Side-chain replacements in a minibinder against a Cohnella protein

The target is the enhanced intracellular survival protein domain-containing protein from Cohnella.

Target sequence: MSRIVDVERFIEPYSFAASEREDVLAIRVEDERADWNDGWFRLTIPANGRSALVERTEMAAPGIPSAACDIQTWTAMLAGGRRPAAFASVGRLKAEEEALAIMERRIPRGPTYLADFF

Starting minibinder: QRLVPLSEEEQKEINKIIKKKFKKGDEETFKKMLKYVYKLAKKKGIVAIHVPDPKSKDFSHFDFHFFKIDKNQ

Structure prediction before any mutation:
Amino acid sequence: MSRIVDVERFIEPYSFAASEREDVLAIRVEDERADWNDGWFRLTIPANGRSALVERTEMAAPGIPSAACDIQTWTAMLAGGRRPAAFASVGRLKAEEEALAIMERRIPRGPTYLADFF
Amino acid sequence: QRLVPLSEEEQKEINKIIKKKFKKGDEETFKKMLKYVYKLAKKKGIVAIHVPDPKSKDFSHFDFHFFKIDKNQ
Repeated sequence: MSRIVDVERFIEPYSFAASEREDVLAIRVEDERADWNDGWFRLTIPANGRSALVERTEMAAPGIPSAACDIQTWTAMLAGGRRPAAFASVGRLKAEEEALAIMERRIPRGPTYLADFF
Repeated sequence: QRLVPLSEEEQKEINKIIKKKFKKGDEETFKKMLKYVYKLAKKKGIVAIHVPDPKSKDFSHFDFHFFKIDKNQ
């Protein structure tokens, strides 16, 4: 099984797809084996998709679109080439409509080296 | 988005240490190993791992694979 070791350290060097403006979403990651990955995070993705910021939070802030998944689903979407909408359709990603739209737009399509292990 | 493995030499060295320190294939040992890898990540630039299932009969035979984000060219 594949897993992101540290949600915060992974996001900083990650290149998201560019968009017309900044996106912000709240993401709940469940990790029963790694406490440091388990919790709420606020993800801020600049328009150019570089130097995104992730911050641990106590809860989803009001007015910010939110989503939730386990660490395996999170890893598969960001590093494994699997699409957020596919996971949402089978209930592995629970996402508000706007959060899903952000994830589909900003998580790059295409192969990664880790995708060959899924 | 350029997720690449650590060098083959680094993979062997880390796996040797992990297999020596974390000999049992049980859930408790797996969590301790993850904490070790988390602490190691700052020094080695590790951002993701591919690990055997701790409940698999093959757990002790699989090597762990470690990945980092590659810089542009």

All structures and outcomes here are computed predictions, not laboratory measurements.

1. Binder L3, on the first strand, rests against target L114. Would you expect L3V to destabilise the complex? Prediction: Yes, the complex is likely destabilised. The mutant cannot be placed reliably on the target, so no contacts explain the loss, though valine may simply be too short. The starting design remains the incumbent, the best so far.

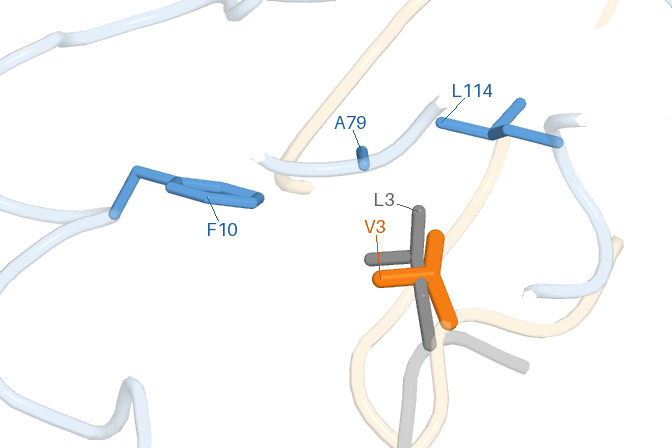
L3V near target F10, A79 and L114, with the old side chain gray, the new one orange and target residues blue. Each close-up shows one of several predicted models, with close polar atoms joined by dashes; a bond that most other predictions lack is treated as absent in the text.

2. If the same binder leucine beside target L114 were enlarged by L3F, would binding suffer? Prediction: No, it would hold about steady. The ring keeps target L114 and also reaches F10, Y14 and A79. This hydrophobic patch seems to accept extra bulk without rewarding it, and the incumbent stays.

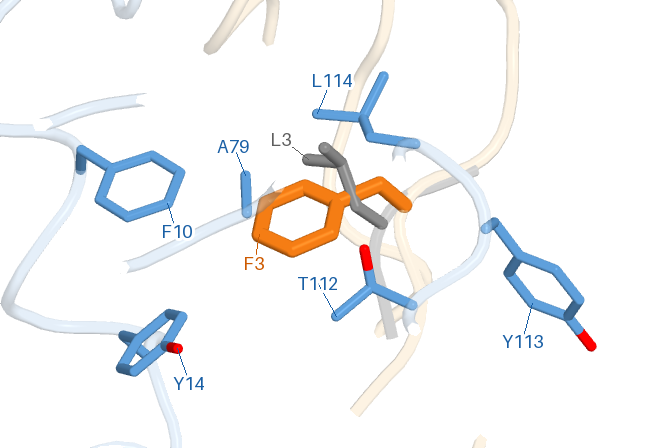
L3F among target F10, Y14, A79 and L114.

3. On the binder's second strand, V47 touches target F10 and I49 touches target R3 and V5. How does V47I+I49V change affinity? Prediction: It probably lowers it. Both positions keep their backbone hydrogen bonds, but binder V49 no longer packs against target R3, and binder E27 loses its salt bridge to target R33. Either loss could contribute, and neither replacement is kept.

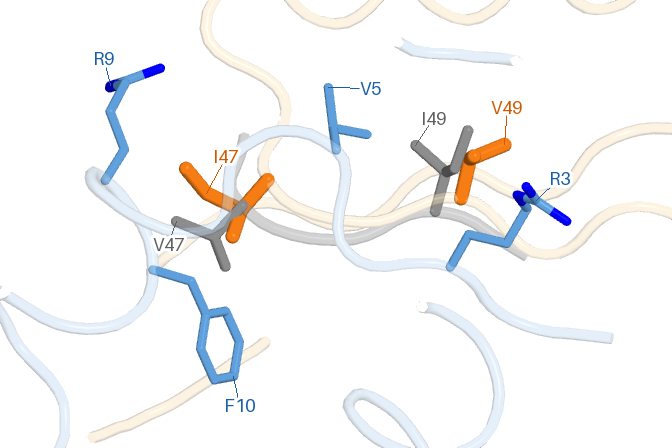
V47I+I49V beside target R3, V5, R9 and F10.

4. Binder Y38 lies against target V5, D6 and W36, binder K42 grazes target R9, and binder I49 meets target R3 and V5. What happens to binding in the Y38K+K42E+I49L mutant? Prediction: It likely goes up, and this becomes the incumbent. Binder K38 forms a salt bridge with target D6, and binder E42 forms one with target R9, while binder L49 retains target R3 but gives up V5. Better charge matching is a plausible cause, although no replacement is tested alone.

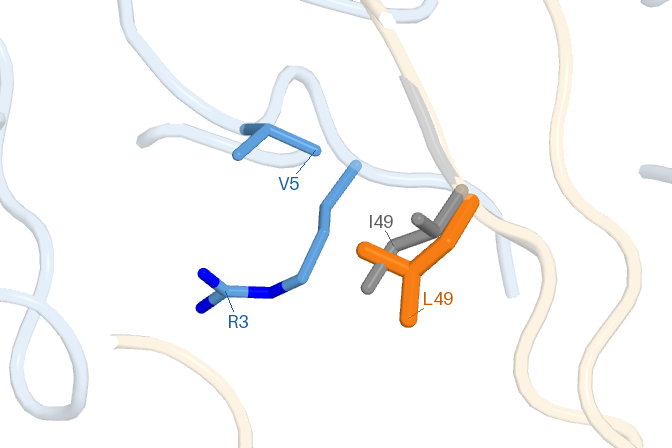
I49L beside target R3 and V5.

5. Binder L3 now touches target F10, A79 and L114. Binder E27 and K31 both contact target R33, the glutamate through a salt bridge. Would you expect L3R+E27W+K31Y to destabilise the complex? Prediction: Yes, it is likely destabilised severely, so the incumbent stands. Binder R3 keeps only target A79, and the salt bridge disappears, although binder Y31 gains a hydrogen bond to target D35. Putting a charge in a hydrophobic patch and removing an ion pair may both be costly.

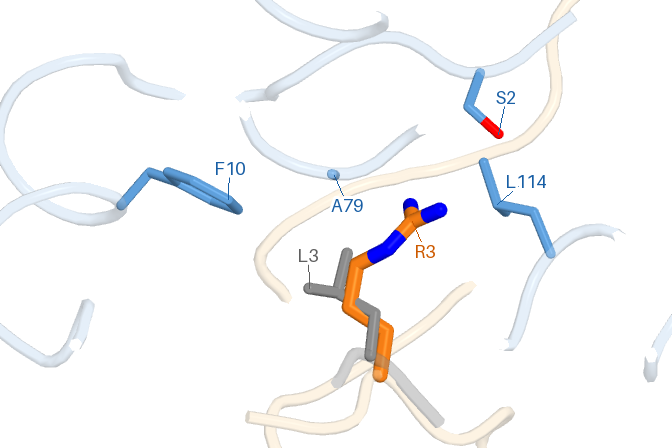
L3R near target S2, F10, A79 and L114.

6. Binder H50 sits against target M1 and F117 and hydrogen-bonds to target S2. If H50Y were made, would binding suffer? Prediction: No, it would stay roughly level. Tyrosine preserves the packing but drops the hydrogen bond, suggesting that this bond adds little or that its loss is offset. The replacement is not adopted.

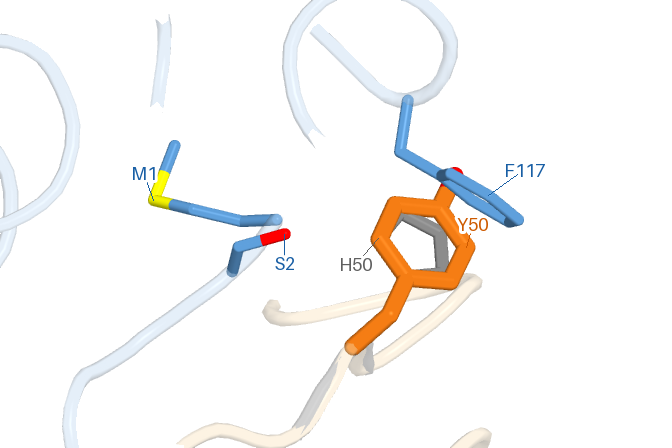
H50Y with target M1, S2 and F117.

7. Binder L34 nestles among target R3, R33 and W36, binder E42 pairs with target R9, and binder L49 contacts target R3. How does L34V+E42D+L49I change affinity? Prediction: It probably lowers it sharply, and the mutant is discarded. Binder V34 reaches only target W36, and binder D42 keeps the salt bridge without the accompanying packing. Binder I49 regains target V5. The two shortened side chains may loosen the helix's fit, but the blame cannot be divided among the three replacements.

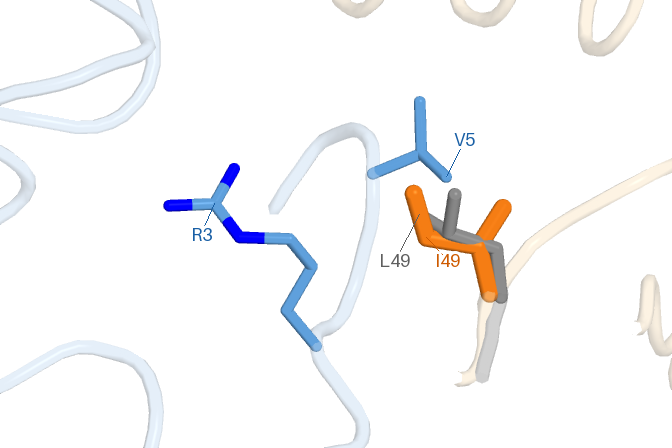
L49I next to target R3 and V5.

8. Binder Q1 touches target Y14 and hydrogen-bonds to target S15, while binder R2 hydrogen-bonds to the backbone of target P111. What happens to binding in the Q1Y+R2F mutant? Prediction: It likely goes down. Binder Y1 settles against target F10, P13 and Y14, but binder F2 only brushes target P111. The new aromatic packing apparently fails to repay the lost hydrogen bonds, and the incumbent is unchanged.

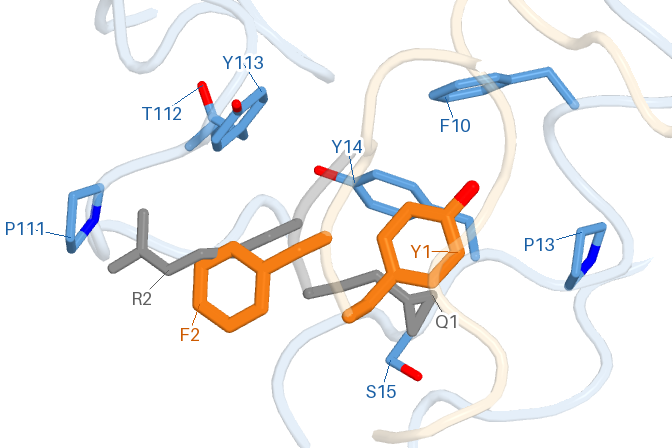
Q1Y+R2F near target F10, P13, Y14, S15 and P111.

9. Binder L3 contacts target F10, A79 and L114, and binder K38 pairs with target D6 while leaning on target W36. Would you expect L3V+K38R to destabilise the complex? Prediction: No, the complex is likely stabilised, and both replacements enter the incumbent. The binder shifts on the target, leaving its V3 against target P13 and giving its I46 a backbone hydrogen bond to target R9. Binder R38 keeps lysine's contacts and adds packing against target D6. Since L3V alone was unfavorable earlier, arginine's broad charged group or the new pose is the likelier source of the gain.

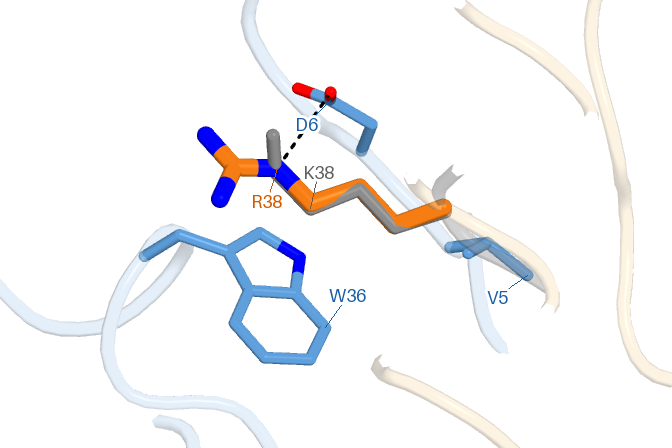
K38R beside target V5, D6 and W36.

10. Binder V47 touches target F10, binder F59 touches target R33, and binder F67 touches target Y113 and L114. If V47M+F59Q+F67L were made, would binding suffer? Prediction: No, it would be much the same. Binder M47 adds target P13, binder L67 lies against target F10 and Y113, and binder Q59 finds no lasting partner. Gains and losses may cancel, and none of these replacements is carried forward.

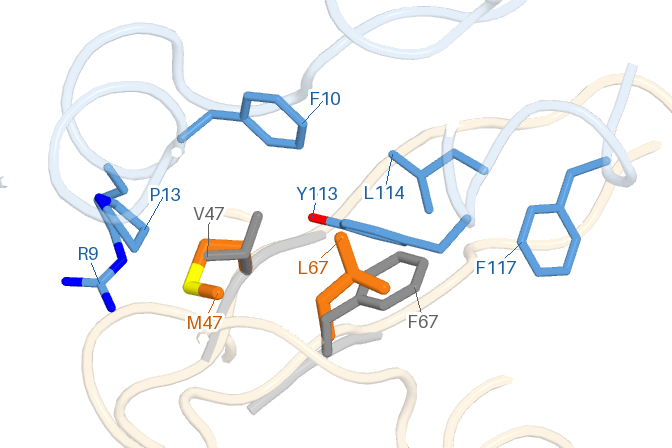
V47M+F67L among target F10, P13, Y113, L114 and F117.

11. Binder H65, on the third strand, leans on target F117. How does H65K change affinity? Prediction: It probably leaves it about unchanged. Lysine touches the same ring, perhaps because its hydrocarbon stem can substitute for the surface of histidine. The incumbent keeps H65.

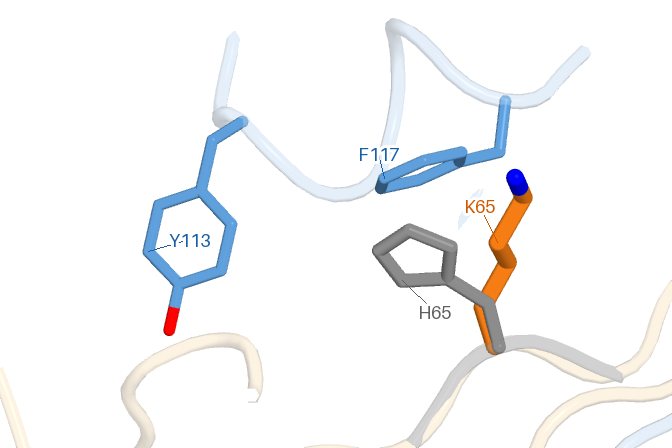
H65K near target Y113 and F117.

12. Binder E27, on the second helix, lies against target R33 and forms a salt bridge with it. What happens to binding in the E27W mutant? Prediction: It likely goes down, so glutamate stays. Tryptophan still touches the arginine but offers no opposite charge. With this replacement isolated from its companions in mutant 5, the result suggests that the ion pair is worth more here than a large ring.

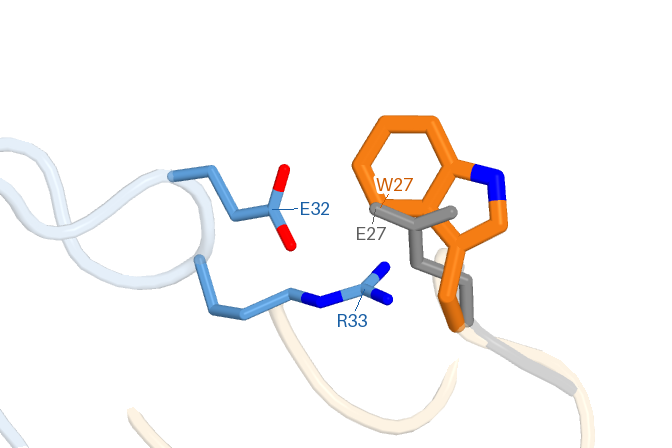
E27W beside target E32 and R33.

13. Binder R38 engages target D6 and W36, and binder F59 contacts target R33. In the shifted pose, binder L49 faces target S2, I4, F117 and F118. Would you expect R38Y+L49I+F59Y to destabilise the complex? Prediction: Yes, it is likely destabilised greatly, and the incumbent holds. No dependable binding arrangement emerges, so the new contacts are unknown. Tyrosine cannot form the salt bridge to target D6, which is one possible cause.

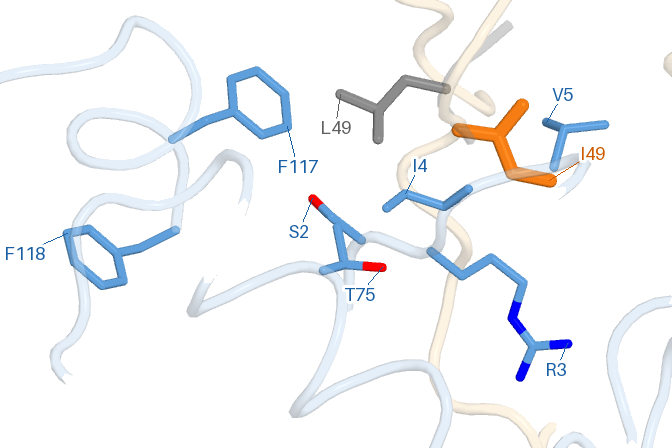
L49I near target S2, I4, F117 and F118.

14. If L49I alone were made, replacing the binder leucine that touches target S2, I4, F117 and F118, would binding suffer? Prediction: No, binding would improve, making this the incumbent. Binder I49 keeps target I4 and trades the others for F10 and L114, while binder E42 and V47 gain packing against target R9. Isoleucine branches close to the backbone, which suits strands and may fit this pose better. The loss in mutant 13 therefore probably involves its other replacements.

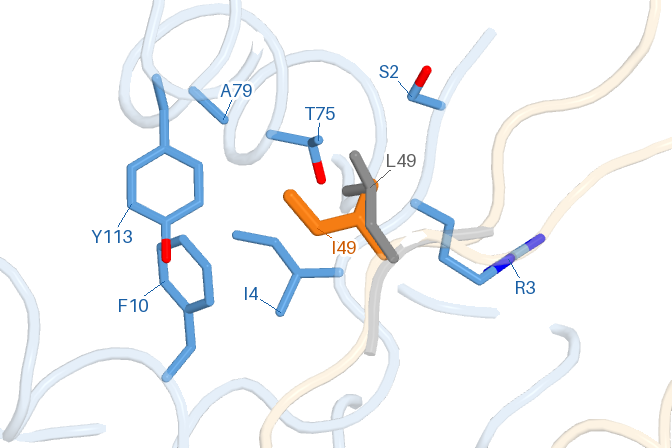
L49I near target S2, R3, I4 and F10.

15. Binder V3 touches only target P13. How does V3L change affinity? Prediction: It probably raises it, and leucine returns to the incumbent. The longer side chain spans target P13 and F10, and binder Q73 gains a backbone hydrogen bond to target R50. Extra hydrophobic reach is a reasonable explanation and agrees with mutant 1. It also suggests that mutant 9 advanced despite its valine.

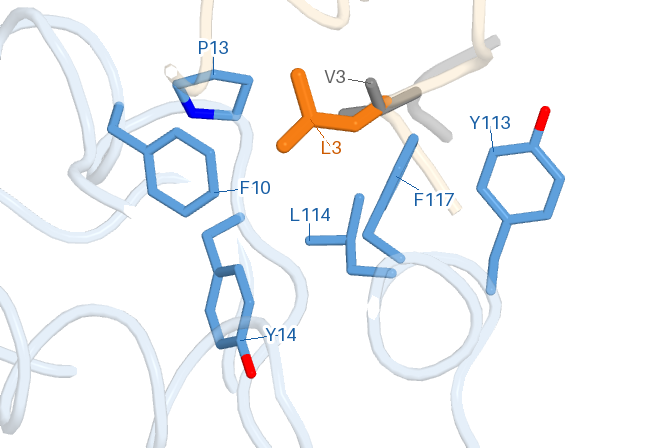
V3L among target F10, P13, Y14 and L114.

16. Binder G45 makes only glancing contact with target R9, binder P52 rests on target M1, and binder F67 covers target Y113, L114 and F117. What happens to binding in the G45M+P52M+F67W mutant? Prediction: It likely falls steeply, and all three replacements are dropped. Binder M52 makes a backbone hydrogen bond with target M1, but binder M45 gains little and binder W67 loses target Y113. Binder L3 and I49 also part from target F10. The larger ring may disturb the hydrophobic cluster, or removing glycine and proline may alter the backbone's preferred shape.

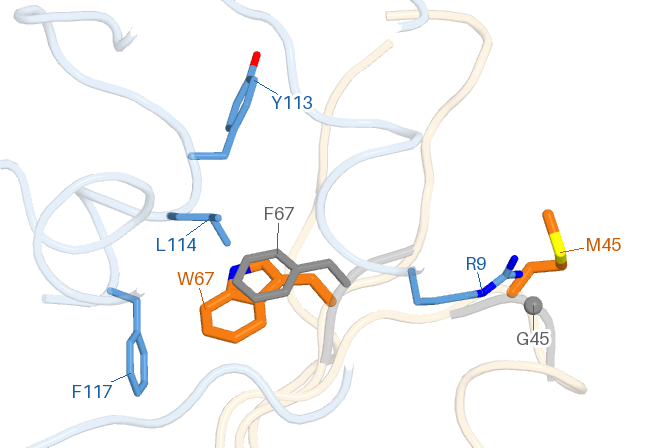
G45M+F67W with target R9, Y113, L114 and F117.

17. Binder A41, on the second helix, scarcely reaches target R9. Would you expect A41Y to destabilise the complex? Prediction: Yes, the complex is likely destabilised, so alanine is retained. Tyrosine lies against target R9 and hydrogen-bonds to target E12, but the binder moves. Its E42 exchanges packing against target R9 for a salt bridge, its I46 loses the backbone bond to that arginine, and its L3 leaves target P13 for A79. The added bulk seems to win local contacts at the expense of the overall fit.

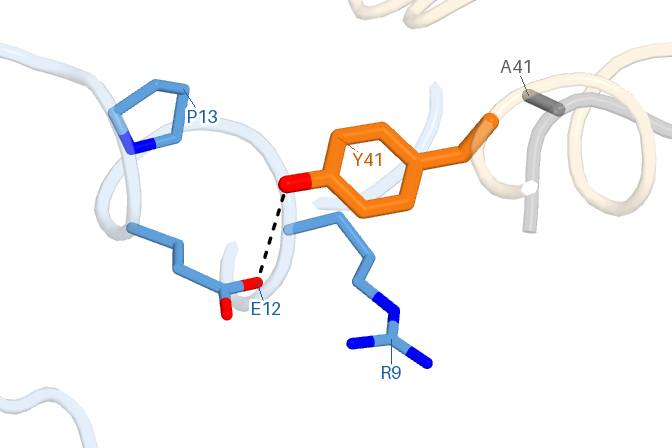
A41Y beside target R9, E12 and P13.

The best design overall is mutant 15, which has a confidently modelled interface and is predicted to bind far better than the start. Because binder positions 3 and 49 return to their original residues, its net change is just Y38R+K42E.

Final minibinder: QRLVPLSEEEQKEINKIIKKKFKKGDEETFKKMLKYVRKLAEKKGIVAIHVPDPKSKDFSHFDFHFFKIDKNQ

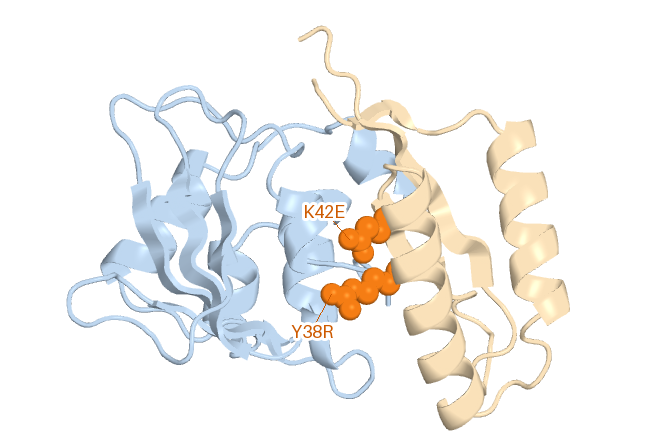
The whole final complex, with the target pale blue, the binder pale orange and side chains that differ from the start as orange spheres.

What does this target want from a binder? Along the binder's second helix, the predictions favor complementary charges: E27 paired with target R33, R38 paired with target D6 and resting on W36, and E42 beside target R9, though that last contact is packing rather than a salt bridge in the final model. Binder L34 fills the space among target R3, R33 and W36.

On the strands, the predictions favor backbone pairing supported by hydrophobic side chains. In the final pose, binder A48 and H50 form backbone hydrogen bonds with target V5 and R3, respectively. Binder L3, V47 and I49 gather around target F10, and binder F67 covers target Y113, L114 and F117. Binder position 3 prefers leucine to valine and tolerates phenylalanine in the starting design, while position 49 prefers isoleucine to leucine in the shifted pose.

The predictions argue against tryptophan at binder position 27 and tyrosine at 41. With less certainty about individual causes, they also discourage arginine at 3, aromatics at both 1 and 2, shorter side chains at 34 and 42, a return to tyrosine at 38, and enlarging 45, 52 and 67 together. They favor matched charges and a snug fit over simply adding contacts.